Side-chain swaps in a minibinder against a DUF3122 domain-containing protein

The target was a DUF3122 domain-containing protein from Nostocaceae.

Target sequence, possibly one domain of the protein: MQLEDTPEEILYRSQEKLNDELGNYWQVILFKRVNSNSNKISSINLRLVGFPGSQELPHPLPLKITTDTGKVLTAPDIFLDEAPAPTIAQYNFKDVLPQLSTQELLIGIPVGKQHFINLSIPKYVVQEWQEIALKS

Starting minibinder sequence: MRFFDKESAIGYVWGRAATIFVDERSVSESSLRELLSQIEDLLDNIDLSDSERRQFEEFAAYARNILEERRRRRR

This is the structural model for those sequences.
Amino acid sequence: MQLEDTPEEILYRSQEKLNDELGNYWQVILFKRVNSNSNKISSINLRLVGFPGSQELPHPLPLKITTDTGKVLTAPDIFLDEAPAPTIAQYNFKDVLPQLSTQELLIGIPVGKQHFINLSIPKYVVQEWQEIALKS
Amino acid sequence: MRFFDKESAIGYVWGRAATIFVDERSVSESSLRELLSQIEDLLDNIDLSDSERRQFEEFAAYARNILEERRRRRR
């Protein structure tokens, strides 16, 4: 049998370079994979890629999300014990994304069990995320 | 492209790597090889700190692993 792994998934992506509260740069990437045959959502994830030479991230620790109304959500860590690189983190956003408004929000990046670095997600980025949520 | 300082060179390759790695299932092999060439250029020509160097070496390893996994699947 000859197998050619042609992706049968559509990828939707929002990628923005943002600063955390300490002034460090992050690539903040929301991406959704949809099975093109069934139109079922395979995954919705938020990936964080820290600037080289900066913060190495521990795993597994959940991401903290605080909405504009003060509601606190958590997103589970995709990486159980190792990531593809030490500055890459990824969190499952499938349950979080439908609970978000179109307003700005704050993410708490876990750098220890009880230590977070806050990163503000501007309104225009959250709007990109909401547009992706509607695509199929 | 010509870079005028270390931070700009790092930032450009970092941003490209982040984009490419999210698309790892569909990104072209030529894009992966170009990224590897850019990383090797940084490692060879920019005075990176030890932690910067290690992180770009990890990005290069990630890119190489994507190419090797594709080669295995073709067999």

All structures and binding outcomes described here were predicted by computation, and none was measured.

Trial 1 applied D23L/Y62N to the starting design, and predicted binding was greatly reduced. The binder's Asp23, in helix 1, had rested against target Leu11. Its Tyr62, in helix 3, had hydrogen-bonded to target Arg47 and lain against target Pro84 and Ile88. The variant could not be placed on the target with confidence, so its contacts were unknown. Asparagine was probably too short to cover the surface that tyrosine had spanned, although either swap could have been responsible. The starting sequence remained the working design.

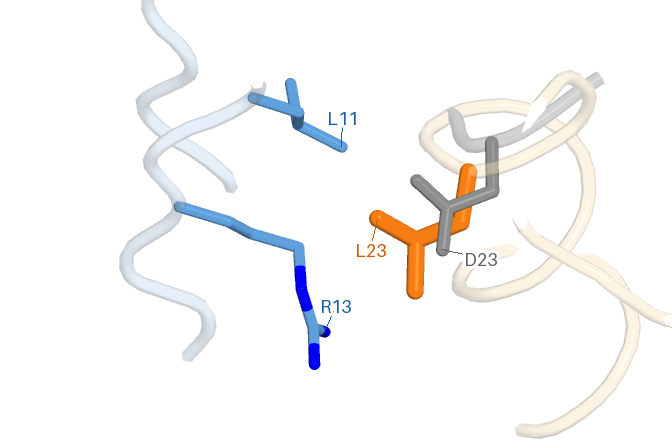
The D23L swap, with the old side chain in gray, the new one in orange, and target Leu11 and Arg13 in blue. Throughout, dashed lines are the polar contacts of just the one model drawn; the discussion ignores those that don't recur across predictions.

Trial 2, T19I/E58M, ranked far worse than the working design and was dropped. In binder helix 1, Thr19 had hydrogen-bonded to target Gln15, whereas isoleucine only leaned against Gln15 and Arg13. In helix 3, Met58 kept the glutamate's contact with target Pro86 and added Ala85. Nearby, binder Gln55 moved its hydrogen bond from the backbone of target Gly53 to Thr87, and binder Tyr62 lost touch with target Ile88. Putting a hydrocarbon against polar side chains may have been costly, but the swaps were not tested separately.

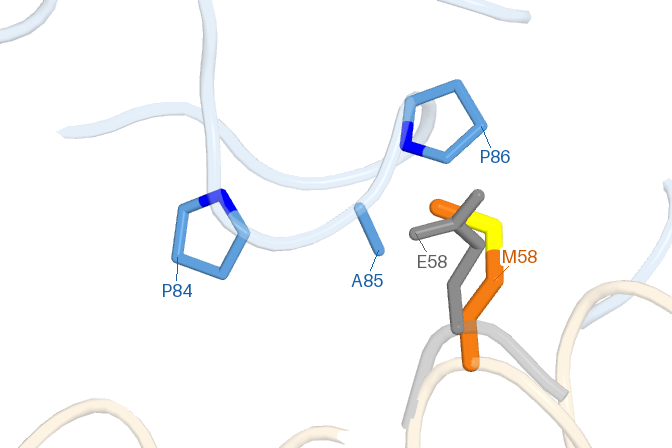
The E58M swap beside target Pro84, Ala85 and Pro86.

In trial 3, R25N/Y62F made the design much less likely to bind, by the model. Arg25, in the binder loop after helix 1, had formed a salt bridge with target Glu9 while lying against the like-charged target Arg33. The shorter, neutral asparagine found no lasting partner. Phe62, lacking the tyrosine hydroxyl, could not bond to target Arg47, and it kept Pro84 but lost Ile88. Binder Gln55 again exchanged target Gly53 for Thr87 as its hydrogen-bond partner. The missing polar links plausibly explained the decline, and neither swap was kept.

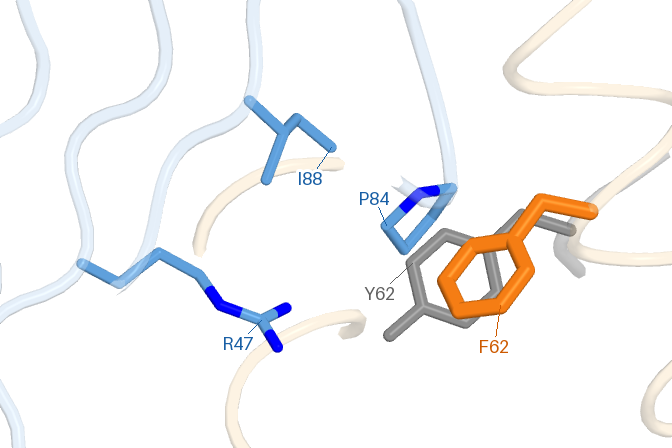
The Y62F swap with target Arg47, Pro84 and Ile88.

Trial 4 tested Y62L alone, and it ranked worse. Leucine still touched target Pro84, but it gave up the hydrogen bond to Arg47 and the contact with Ile88. Across the interface, Trp14 of binder helix 1 also lost its hydrogen bond to the backbone of target Val49. The result suggested that being hydrophobic was not enough at position 62, and the tyrosine stayed.

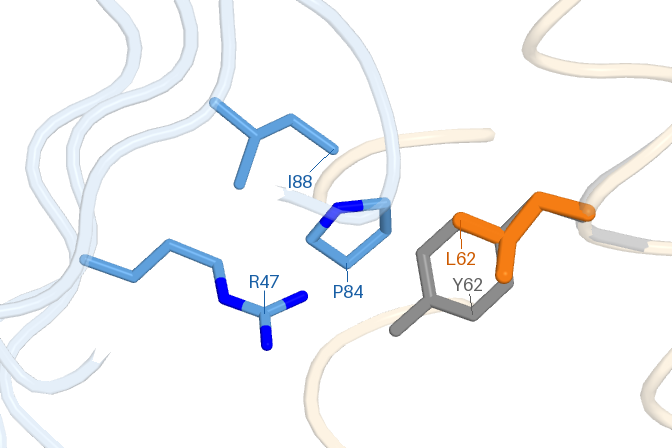
The Y62L swap with target Arg47, Pro84 and Ile88.

With Y62I in trial 5, predicted binding was again reduced. Like leucine, isoleucine met target Pro84 without engaging Arg47 or Ile88. This time no contact was lost elsewhere, which pointed more directly to the tyrosine itself. Its long ring and terminal hydroxyl seemed to suit a site where nonpolar side chains lay next to an arginine. The working design was unchanged.

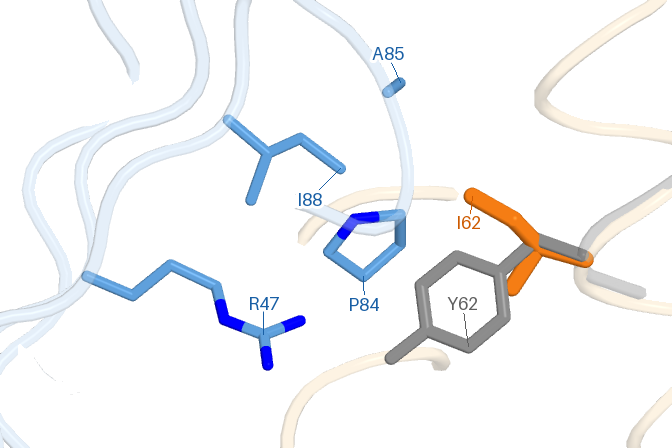
The Y62I swap among target Arg47, Pro84, Ala85 and Ile88.

Trial 6, V22F, was expected to hurt binding severely. Val22, in binder helix 1, had nestled against target Ile29 and Phe31, with its backbone hydrogen-bonded to target Arg33. With phenylalanine there, the model found no reliable arrangement of the complex. The likeliest reading was that this nonpolar patch on the target's strands had room for a compact side chain, and that a large ring kept the helix from settling. Valine was retained.

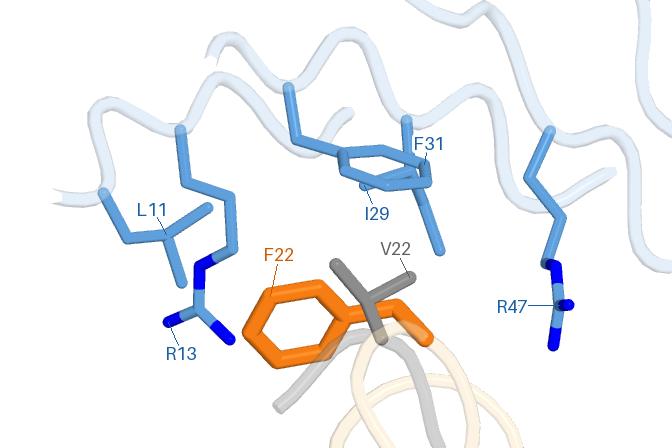
The V22F swap with target Leu11, Arg13, Ile29, Phe31 and Arg47.

Trial 7 combined R54K/Y62S in helix 3 and ranked far worse. Binder Arg54 had formed a salt bridge with target Glu56, but the variant's placement was too uncertain to show whether lysine did the same. Lysine preserved the positive charge, whereas serine removed the ring that had covered target Pro84 and Ile88 and probably left its hydroxyl short of Arg47. Given the single swaps at position 62, serine was the stronger suspect. Both swaps were discarded.

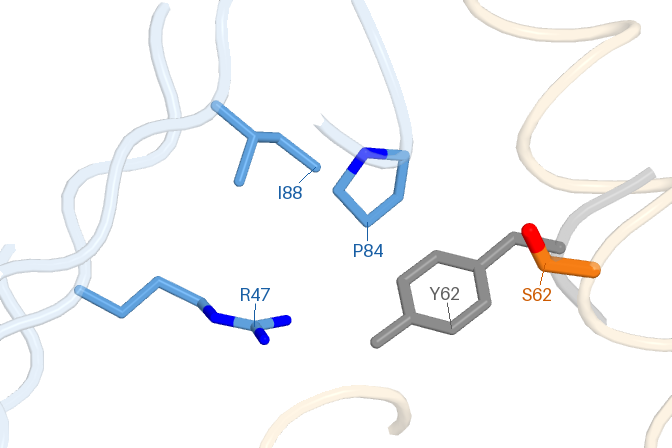
The Y62S swap facing target Arg47, Pro84 and Ile88.

In trial 8, V13I/T19S improved predicted binding. Position 13 of binder helix 1 had no persistent contact with the target as either valine or isoleucine. At position 19, threonine's hydrogen bond to target Gln15 gave way to bonds from both the serine's side chain and its backbone to target Arg13. A small hydroxyl-bearing residue may have fitted this polar stretch of strand more easily, although an indirect contribution from binder Ile13 could not be excluded. Both swaps entered the working design.

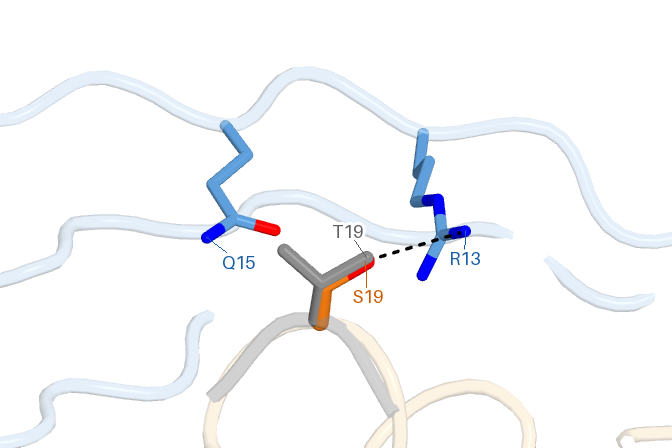
The T19S swap beside target Arg13 and Gln15.

Trial 9 introduced I10Y/Q55F, which left the design far less likely to bind, by the model. Ile10 of binder helix 1 had lain against target Phe51 and Pro52. In the working design, Gln55 of helix 3 touched target Pro52, Gly53 and Thr87 and hydrogen-bonded to the backbone of Gly53 and Ser54. No trustworthy pose emerged for the variant. Either new ring might have crowded this target loop, and phenylalanine's side chain could not have replaced the glutamine's hydrogen bonds. The pair was not carried forward.

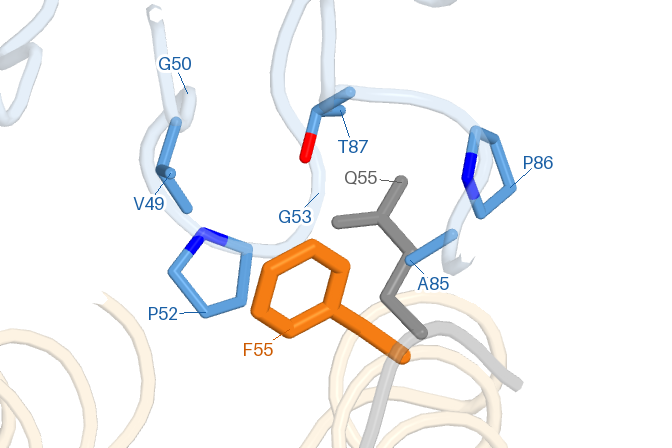
The Q55F swap with target Val49, Gly50, Pro52, Gly53, Ala85, Pro86 and Thr87.

Trial 10, R54N, left predicted binding essentially unchanged. The binder's salt bridge to target Glu56 disappeared, and asparagine made no consistent contact in its place. That ion pair therefore seemed to contribute little, as is common when charged groups can be satisfied almost as well by water. The working design kept Arg54.

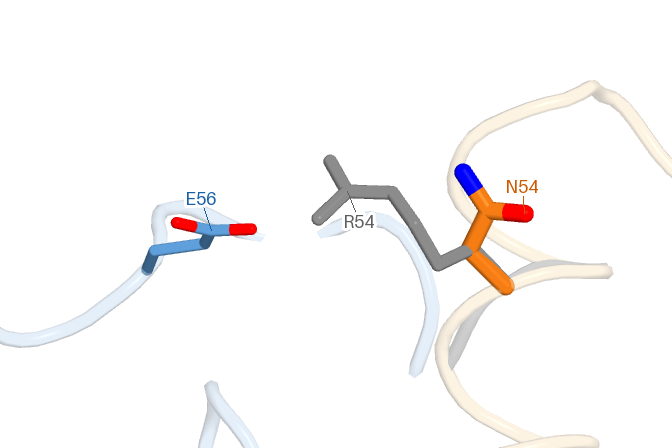
The R54N swap near target Glu56.

Trial 11, G11D/G15T, ranked better than the working design. Both swaps gave side chains to glycines in binder helix 1. Gly11 had only grazed target Phe51, whereas Asp11 formed a salt bridge with target Lys17. Thr15 preserved the backbone hydrogen bond to target Gln15, and it also rested against target Gln27 and hydrogen-bonded to it. The gain plausibly came from engaging polar groups on the target's strands that glycine could not reach, and replacing flexible glycines may also have steadied the helix. Their separate shares were unknown, and both were adopted.

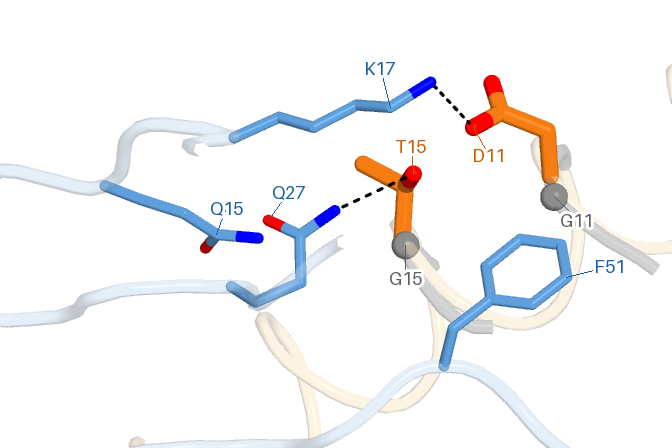
The G11D/G15T swaps with target Gln15, Lys17, Gln27 and Phe51.

With F21D/S51N in trial 12, predicted binding was sharply reduced. Phe21 of binder helix 1 had only brushed target Arg47 and Ile88, and aspartate formed a salt bridge with that arginine. Ser51 of helix 3 had been in marginal contact with target Gly53, and asparagine hydrogen-bonded to target Glu56. Elsewhere, however, binder Asp23 parted from target Leu11, binder Arg25 lost its salt bridge to target Glu9, and binder Gln55 left target Thr87. The new polar pairs may have drawn the binder out of a better overall fit, or failed to repay the cost of shedding water. Neither swap was kept.

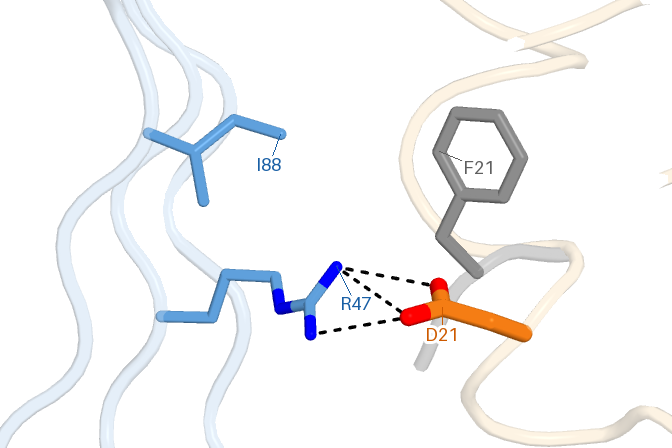
The F21D swap beside target Arg47 and Ile88.

Trial 13 made the single swap Q55H, which was expected to help binding. Histidine kept the glutamine's contacts with target Pro52, Gly53 and Thr87, along with the hydrogen bond to the Gly53 backbone. It gave up the bond to the backbone of target Ser54 but now touched and hydrogen-bonded to Glu56. Binder Ser51 also settled against target Gly53, and binder Phe59 reached target Val49. A compact ring able to hydrogen-bond appeared to seat helix 3 more snugly against the target's loops. His55 joined the working design.

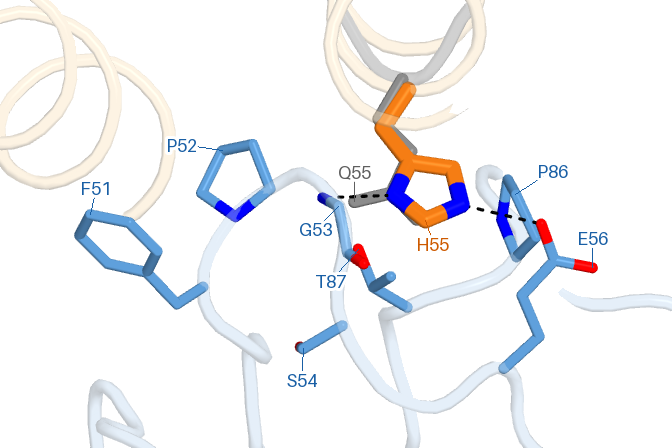
The Q55H swap with target Phe51, Pro52, Gly53, Ser54, Glu56, Pro86 and Thr87.

Trial 14, F59H, ranked far worse. Phe59, a turn further along binder helix 3, had covered target Val49, Ala85 and Ile88, and histidine retained only Ile88. Binder Trp14 lost its bond to the target Val49 backbone, binder Ser51 no longer pressed against target Gly53, and binder His55 shifted a hydrogen bond from Gly53 to target Thr87. The smaller, more polar ring was probably a poor match for this nonpolar patch, and the disturbance seemed to spread to its neighbours. Phe59 stayed.

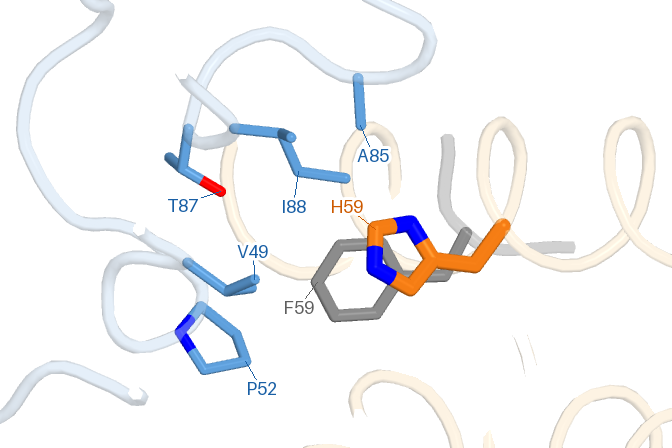
The F59H swap among target Val49, Pro52, Ala85, Thr87 and Ile88.

In trial 15, T15S/F21L made no appreciable difference to predicted binding. Binder Ser15 kept the backbone bond to target Gln15 but lost threonine's interactions with Gln27. Binder Leu21, like the phenylalanine before it, only skimmed target Arg47. Binder Tyr62 came to lie against that arginine, while Ser51 eased away from target Gly53. Unless the swaps offset each other, the link from position 15 to Gln27 was dispensable and position 21 did not need a ring. The working design kept Thr15 and Phe21.

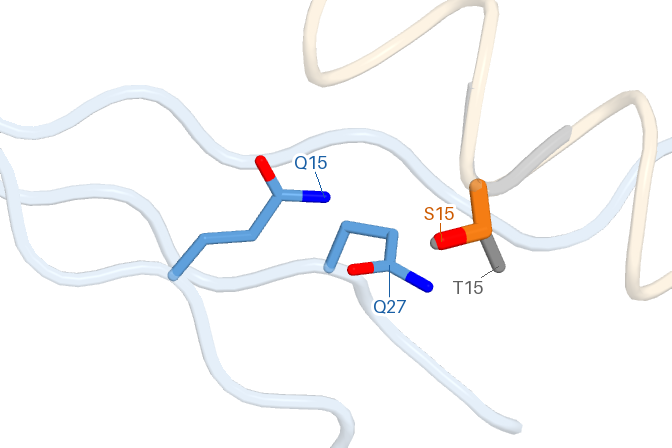
The T15S swap beside target Gln15 and Gln27.

Trial 16, R54L/E58D, ranked about level with the working design and was not adopted. Binder Leu54 made only a glancing contact with target Glu56 in place of the salt bridge. The shorter Asp58 still met target Pro86 but no longer reached Ala85, as glutamate did in the working design. Together with R54N, this suggested that these helix 3 side chains had only a supporting role.

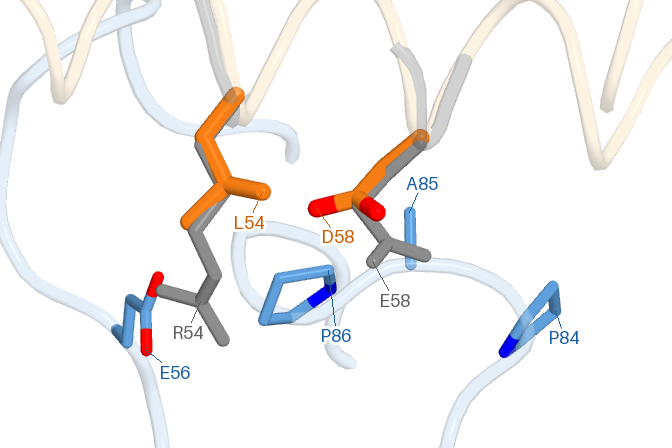
The R54L/E58D swaps with target Glu56, Pro84, Ala85 and Pro86.

Trial 17, V22R/Y62D, was expected to hurt binding greatly, and it was set aside. The model could not settle on a binding mode, so no new contacts could be read. Arginine put a long, charged side chain where binder Val22 had fitted against target Ile29 and Phe31. Aspartate at position 62 might in principle have attracted target Arg47, but it lacked the ring that had met Pro84 and Ile88. Both positions had already been sensitive to single swaps, so either change could have been enough.

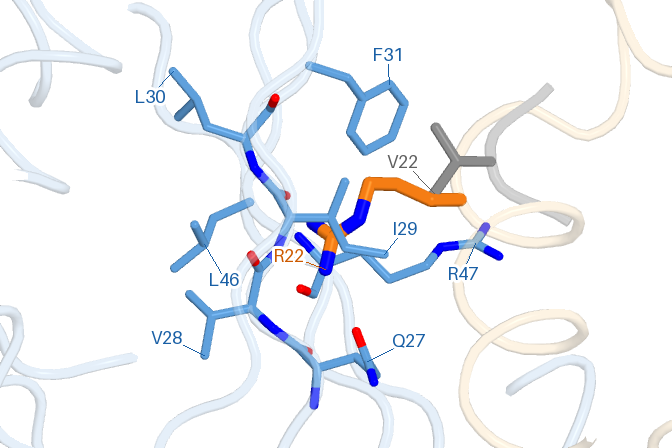
The V22R swap, laid onto the earlier design's pose, with nearby target residues including Gln27, Ile29, Phe31 and Arg47.

In trial 18, R25M/Y62F reduced predicted binding. Binder Met25 lost the salt bridge to target Glu9 and scarcely reached Arg33. Binder Phe62 this time held both target Pro84 and Ile88, giving up only the hydrogen bond to Arg47. Preserving the ring's contacts and removing the like-charge pairing with Arg33 apparently did not make up for the lost polar links, although the cost could not be divided between the swaps. Neither was kept.

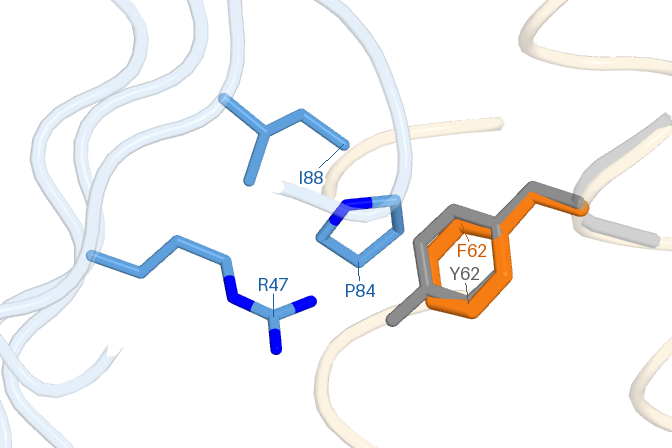
The Y62F swap alongside target Arg47, Pro84 and Ile88.

The best design overall was the working design from trial 13, carrying G11D/V13I/G15T/T19S/Q55H. It ranked far better than the starting design, and its interface was predicted with confidence.

Final sequence: MRFFDKESAIDYIWTRAASIFVDERSVSESSLRELLSQIEDLLDNIDLSDSERRHFEEFAAYARNILEERRRRRR

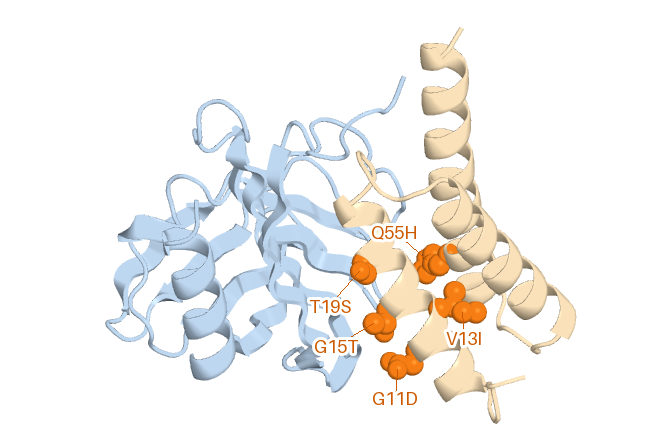
The whole final complex, with the target in pale blue, the binder in pale orange and the side chains that differ from the start as orange spheres.

The predictions favored a binder that laid helix 1 across the target's strands, with nonpolar contacts flanked by polar ones. Binder Trp14 lay among target Lys17, Tyr25, Trp26, Gln27, Phe51 and Pro52 and bonded to the backbone of Val49 and Gly50. Binder Ala18 met target Gln27 and Val49, and binder Ile10 met Phe51 and Pro52. Trp14 and Ala18 were never swapped, and Ile10 never alone, so their importance was inferred mainly from contacts. Position 22 did best as a compact, nonpolar valine. Around these, the model preferred Asp11 opposite target Lys17, threonine or serine at 15, and Ser19 opposite target Arg13, although each arrived in a paired swap. In the final design binder Asp23 also formed a salt bridge with Arg13, and binder Arg25 kept the pairing with target Glu9 that several poorer variants had lost.

On binder helix 3, the predictions favored histidine at 55 for the target loop from Pro52 to Glu56, phenylalanine at 59 for the nonpolar patch of Val49, Ala85 and Ile88, and tyrosine at 62 to span Pro84, Ile88 and Arg47. Position 54 tolerated neutral residues, and 58 accepted a shorter acid. The clearest things to avoid were extra bulk at 22, a polar ring at 59 and replacing Tyr62. Paired swaps also cast doubt on isoleucine at 19, methionine at 58, large aromatic rings at 10 and 55, and new polar links from 21 and 51 that came at the expense of existing contacts.